# Substitutions in a minibinder against the heme-binding protein of Cloacibacillus porcorum

Target, the C. porcorum heme-binding protein (possibly a single domain): MAINLEKALQIMTRARLASEKMGVLMSFAIFNDKQDLILFMRMDGSSGESVRLAQLKALTCLKLCENTDNLAYLVNKENGVLRGIRYDNAISLIGGGKLICDNGTIIGAIGVSGGSETQDIEVAAAALVS

Starting binder: MSDKEDYEQLIKIWKELVKIIRALLKDPEGREKIKKELRKLIEDYPDYFNKDFAEDFIEFLKFRFGDELDDEFYKFIEELFDEFIK

Modelled complex:
Amino acid sequence: MAINLEKALQIMTRARLASEKMGVLMSFAIFNDKQDLILFMRMDGSSGESVRLAQLKALTCLKLCENTDNLAYLVNKENGVLRGIRYDNAISLIGGGKLICDNGTIIGAIGVSGGSETQDIEVAAAALVS
Amino acid sequence: MSDKEDYEQLIKIWKELVKIIRALLKDPEGREKIKKELRKLIEDYPDYFNKDFAEDFIEFLKFRFGDELDDEFYKFIEELFDEFIK
């Protein structure tokens, strides 16, 4: 089952509120499990780089079925079989990408960018608390 | 086969393995069906399932899922890879 617009709007509302409470200007992207963009939101004044990175973070989660901060393990392992990921321009290993799951099933992903890596992770996590 | 094509195939295989594992976490009663799916994937792509791949994948499962997967499942995965890796 794919994420729908109604659920994406709820997630985005929580993401924006968490970012505002933190005092950081961010961009947010939600893709469904088929890697289609469902919703994109840019806070006024967030960097142009945050627009690109929010989308890359969400897509990375879907390509590798894992949150972006958890994927750094695969890249940093010496002689790891997936070490080539760090050279892929279509992948972002910066924290702030999180899978959106419904009862264990991946239905989409959110990408958050514009703050520190820790801030992006925290906002993405807050967005997914129901 | 180019390095890019090998990389893209490896990513696809890794993604499919993770999807199979997540299905197990969702429905433990489907464990035998999932074992069959894992065997088929390994049999379909034997050139990618060497000892280095198996070690990295099992280490990743322990890092990512830890105790969400029980010891019996980790033993099954290890034995499965040992069966097919030469």

All structures and all effects on binding described here were computed rather than measured.

## Round 1: K to H at position 15, R to Y at position 64

With K to H at position 15 and R to Y at position 64, the binder was predicted to bind less avidly than the starting design, which remained the reference. K15, in binder helix 1, had lain against target C65, and R64, in helix 3, had formed a salt bridge with target E66. Tyrosine cannot supply that charge, but the variant could not be placed reliably on the target, leaving the cause uncertain.

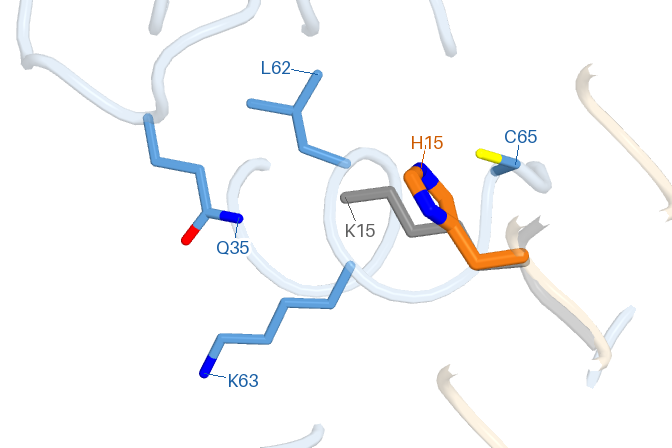
K to H at position 15 near target K63 and C65, with the old side chain gray, the new one orange and target residues blue. Each close-up shows one of several predicted models, with close polar atoms joined by dashes; a bond that most other predictions lack is treated as absent in the text.

## Round 2: Y to F at position 7, E to A at position 59

Following Y to F at position 7 and E to A at position 59, predicted binding was reduced. In helix 1, Y7 had hydrogen-bonded to target D88; in helix 3, E59 had hydrogen-bonded to target Y73 and paired with K77. The substitutions removed both polar groups, and no dependable model of the complex emerged. Neither was retained.

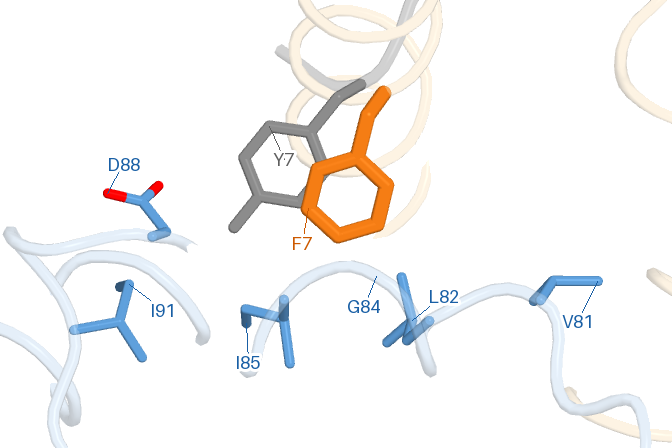
Y to F at position 7, with target G84, I85 and D88.

## Round 3: E to W at position 59, R to E at position 64

In the variant with E to W at position 59 and R to E at position 64, the modelled interaction was weakened, and the reference stood. The binding geometry was again uncertain. Tryptophan offered no charge to target K77, and glutamate put an acid where arginine had met the acidic target E66, so lost charge complementarity was a plausible cause.

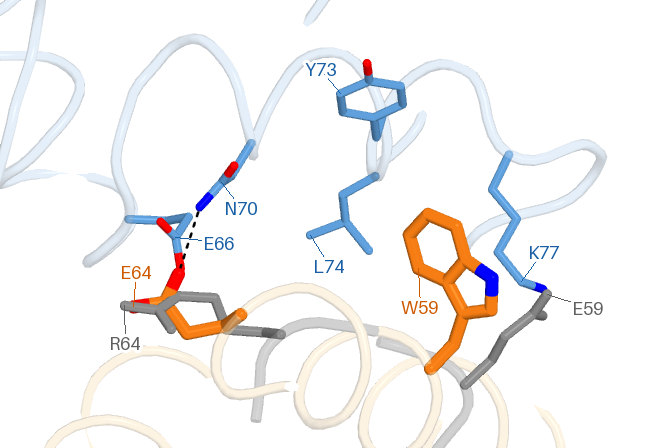
E to W at position 59 and R to E at position 64, with target E66, Y73 and K77.

## Round 4: I to L at position 20, F to Y at position 60

Substituting I to L at position 20 and F to Y at position 60 improved predicted binding, giving a new reference. Position 20, in helix 1, had no persistent target contact with either residue. In helix 3, Y60 kept the packing of F60 against target L74 and added a hydrogen bond to E66, while binder L10 lost contact with target V81. The new hydroxyl was the likelier source of the gain, although it was not tested alone.

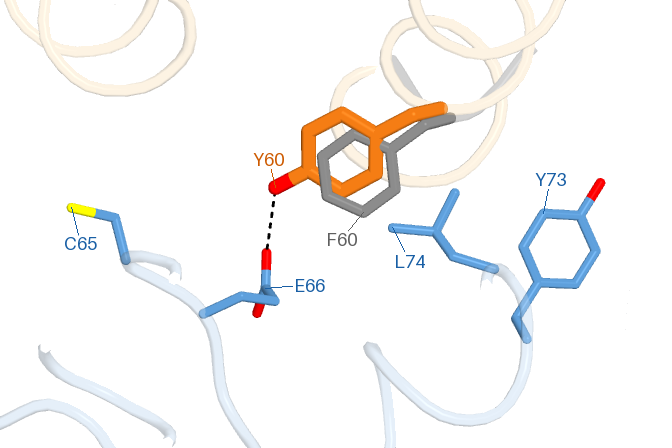
F to Y at position 60, with target E66 and L74.

## Round 5: R to Q at position 22, K to L at position 26, Y to W at position 60

With R to Q at position 22, K to L at position 26 and Y to W at position 60, the binder was expected to bind less avidly, and the variant was dropped. In helix 1, R22 had paired with target E66 and touched I106, whereas Q22 only grazed G104 and I106. L26 lost the hydrogen bond from K26 to target T105. W60 rested against target E66 without the tyrosine's hydrogen bond or its L74 contact. Any of these losses could have contributed.

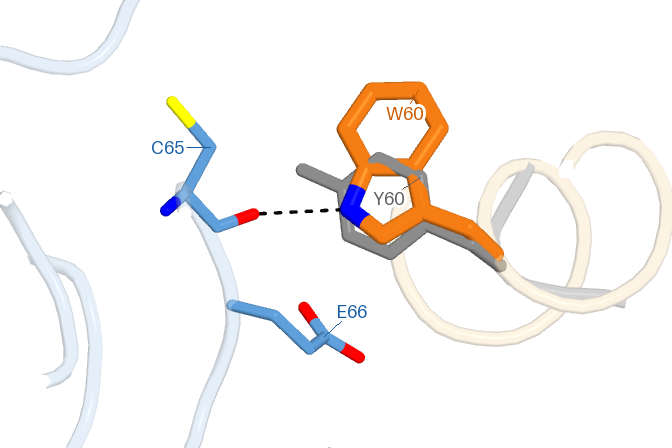
Y to W at position 60 near target C65 and E66, with the old binder laid onto the new pose.

## Round 6: F to S at position 63, R to L at position 64

Following F to S at position 63 and R to L at position 64, predicted binding was sharply reduced, and the reference was kept. The ring of F63, in helix 3, had covered N70 and Y73 on a target helix, a surface that serine is too small to span. Leucine could not replace the salt bridge to target E66. No reliable complex was obtained to distinguish these effects.

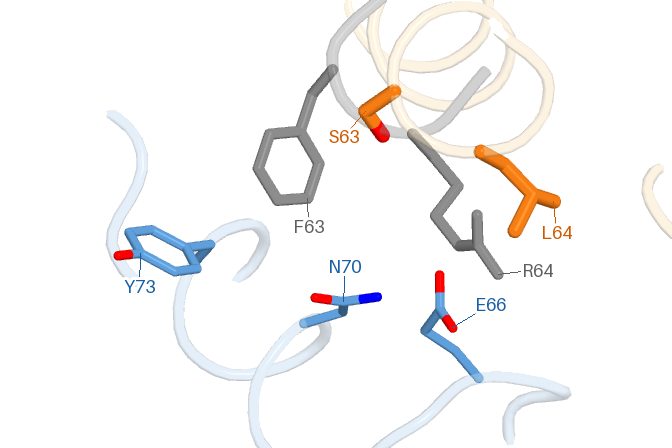
F to S at position 63 and R to L at position 64, with target E66, N70 and Y73.

## Round 7: K to G at position 15, E to D at position 59

In the variant with K to G at position 15 and E to D at position 59, the computed interaction was strengthened, and both were carried forward. D59 preserved the salt bridge to target K77. G15 only brushed target K63, L64 and C65, where lysine had packed against K63 and C65, but binder I11 now reached K63 and W14 reached L64. Removing the side chain may have let helix 1 settle closer. Binder Y7 lost its hydrogen bond to target D88, suggesting that this bond was dispensable.

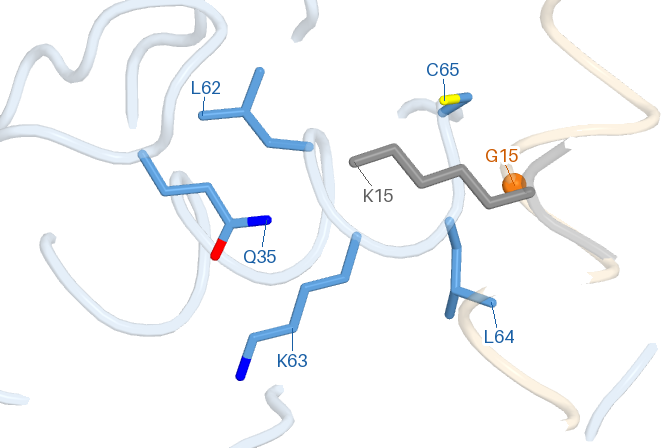
K to G at position 15, with target K63, L64 and C65.

## Round 8: S to Q at position 2, D to N at position 27, F to W at position 63

Substituting S to Q at position 2, D to N at position 27 and F to W at position 63 left predicted binding about level with the reference, which was kept. Binder loop positions 2 and 27 made no lasting target contact before or after. W63 lay on target N70 and Y73 as phenylalanine had, consistent with either ring suiting that surface.

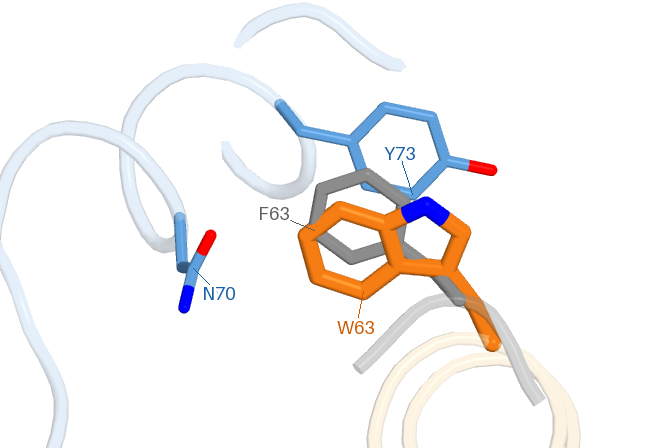
F to W at position 63, with target N70 and Y73.

## Round 9: V to M at position 18, F to W at position 63

With V to M at position 18 and F to W at position 63, the binder was predicted to bind more avidly and became the reference. M18, in helix 1, touched target C65 as valine had, and W63 retained target N70 and Y73. Nearby, binder R22 gained a hydrogen bond to the target C65 backbone and recovered its salt bridge with E66. Because W63 had brought no evident gain in round 8, methionine may have mattered more, although neither was isolated.

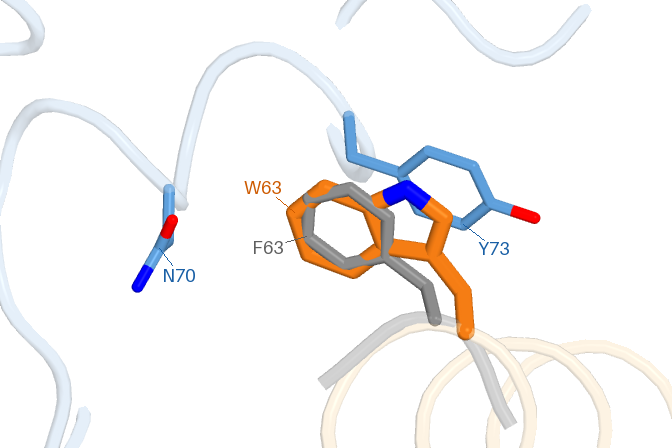
F to W at position 63 in the M18 variant, with target N70 and Y73.

## Round 10: S to Q at position 2, Y to L at position 7

Following S to Q at position 2 and Y to L at position 7, predicted binding was enhanced, and both were retained. Unlike serine, Q2 hydrogen-bonded to the backbone of target V81 and G84. L7 kept the tyrosine's packing on target G84 and I85, though not on L82. Since Q2 had found no partner in round 8, the smaller leucine may have given it access.

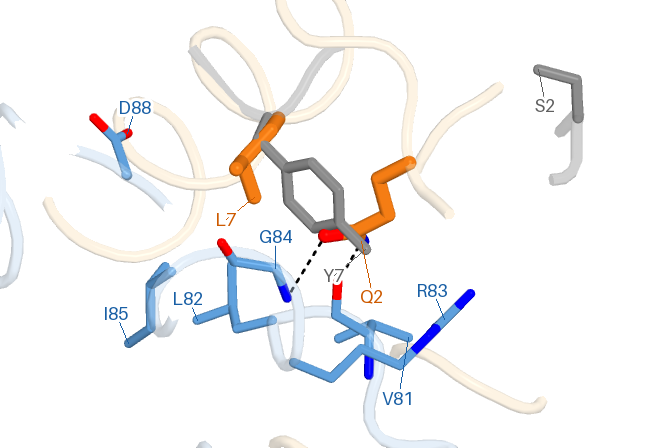
S to Q at position 2 and Y to L at position 7, with target V81, G84 and I85.

## Round 11: F to Y at position 53, D to F at position 56

In the variant with F to Y at position 53 and D to F at position 56, both in helix 3, the modelled interaction was weakened, so the reference stood. Y53 made fuller contact with target V81, and F56 spread across target Y73, L74, K77 and the N79–V81 loop. However, the aspartate's salt bridge to K77 and hydrogen bond to the V81 backbone disappeared. Binder L7, I11 and W14 also lost target G84, I85 and L82, respectively, suggesting that the added bulk shifted helix 1.

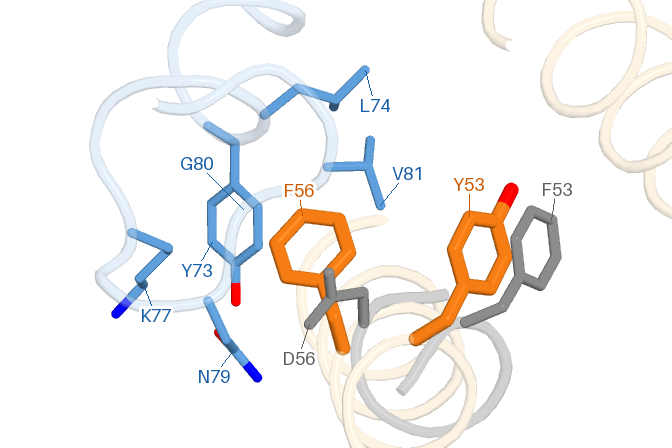
F to Y at position 53 and D to F at position 56, with target Y73, K77 and V81.

## Round 12: I to L at position 11, R to M at position 22

Substituting I to L at position 11 and R to M at position 22 greatly worsened predicted binding, and both were discarded. I11 had fitted among target K63, L64, I85 and I91, whereas the differently branched leucine reached only L64. Methionine merely skimmed target G104, giving up the arginine's bonds to the C65 backbone and E66 and its packing on L99. Helix 1 thus lost contacts at two separate sites.

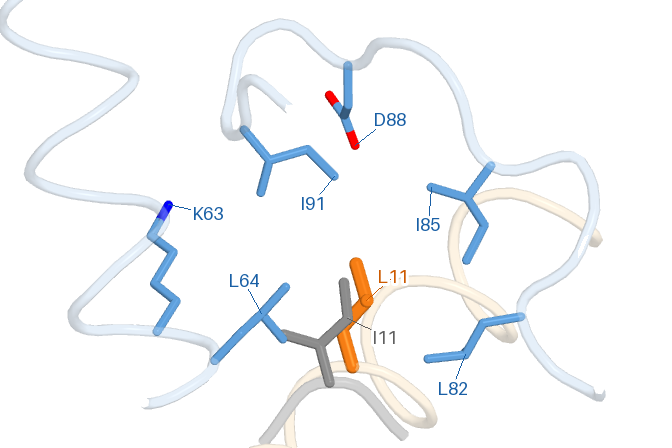
I to L at position 11, with target K63, L64, I85 and I91.

## Round 13: Q to E at position 2, D to E at position 56

With Q to E at position 2 and D to E at position 56, the binder was expected to bind less avidly, and the reference was unchanged. E2 lost both backbone hydrogen bonds, to target V81 and G84, perhaps because a carboxylate cannot donate them as an amide can. The longer E56 kept the hydrogen bond to the target V81 backbone but no longer formed a salt bridge with K77.

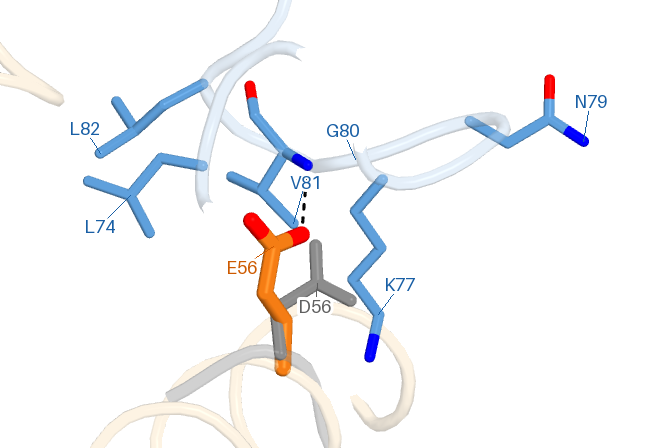
D to E at position 56, with target K77, G80 and V81.

## Round 14: W to V at position 14, W to M at position 63

Following W to V at position 14 and W to M at position 63, predicted binding was reduced, and both tryptophans were kept. W14 had spanned target L64, L74 and L82, of which valine reached only L64. M63 held target Y73 but lost N70. New contacts from binder L10 to target L82 and I85 apparently did not make up for the two large rings.

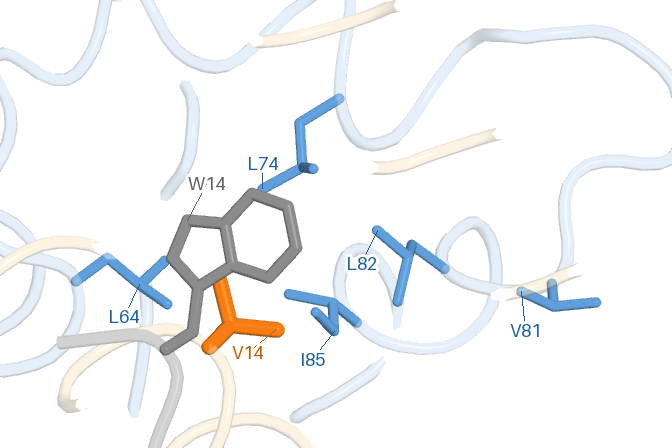
W to V at position 14, with target L64, L74 and L82.

## Round 15: R to H at position 22, A to R at position 23, D to Q at position 52

In the variant with R to H at position 22, A to R at position 23 and D to Q at position 52, the computed interaction was strengthened, giving a new reference. H22 kept the hydrogen bond to the target C65 backbone and packed against the strand residues L99 and I106. R23, in helix 1, barely reached target G104, while Q52, in helix 3, met V81 more fully than aspartate had. The salt bridges from binder positions 22 and 56 were both lost, so the added packing may have outweighed them.

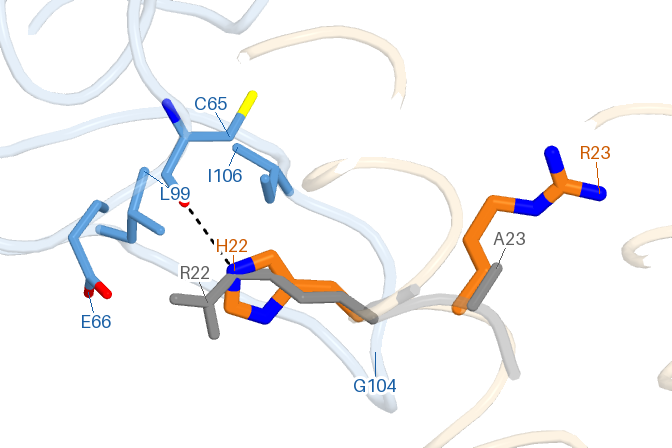
R to H at position 22 and A to R at position 23, with target C65, L99, G104 and I106.

## Round 16: L to F at position 10, K to A at position 19

Substituting L to F at position 10 and K to A at position 19, both in helix 1, worsened predicted binding, and neither was adopted. F10 pressed against target V81 and L82, which leucine had only grazed, while A19 lost most of the lysine's contact with target C65. Binder L7, I11 and W14 lost the same contacts as in round 11, again suggesting crowding near target V81.

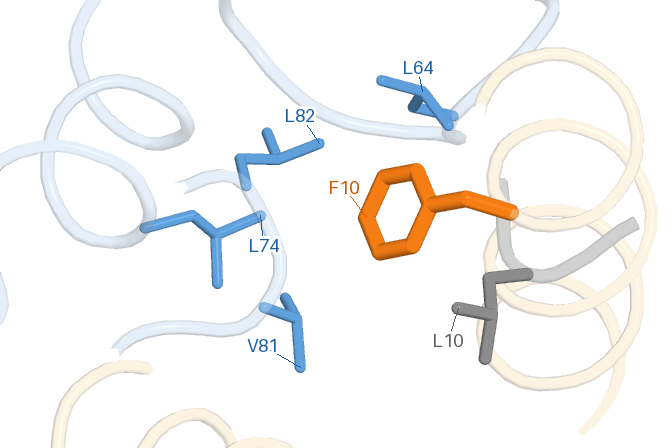
L to F at position 10, with target V81 and L82.

## Final design and interface preferences

The best design came from round 15 and was predicted to bind far better than the start, with a confidently modelled interface. Its substituted residues were Q2, L7, G15, M18, L20, H22, R23, Q52, D59, Y60 and W63.

Final binder: MQDKEDLEQLIKIWGELMKLIHRLLKDPEGREKIKKELRKLIEDYPDYFNKQFAEDFIDYLKWRFGDELDDEFYKFIEELFDEFIK

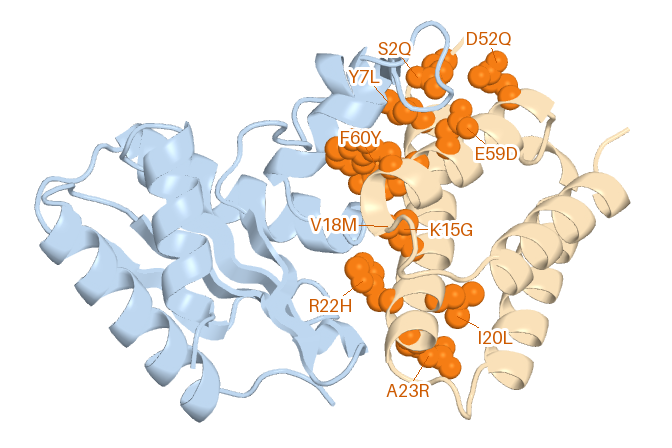
The final complex, with the target pale blue, the binder pale orange and side chains that differ from the start as orange spheres.

Because substitutions were made in groups, preferences at single positions remained inferences. Along binder helix 1, the predictions favored leucine at 7, isoleucine at 11 and tryptophan at 14 against the hydrophobic surface of target L64, L74, L82, I85 and I91, with glycine at 15. At either end, they favored hydrogen bonds to the target backbone, from glutamine at 2 and from histidine or arginine at 22.

Along helix 3, they favored aspartate at 56 for the target V81 backbone, an acid at 59 for K77, and an aromatic ring at 63 over N70 and Y73. Target E66 was best served by tyrosine at 60 and arginine at 64. The predictions disfavored variants that replaced R64, removed the charge at 59, traded the ring at 14 or 63 for a nonaromatic side chain, or introduced phenylalanine at 10 or 56 beside target V81.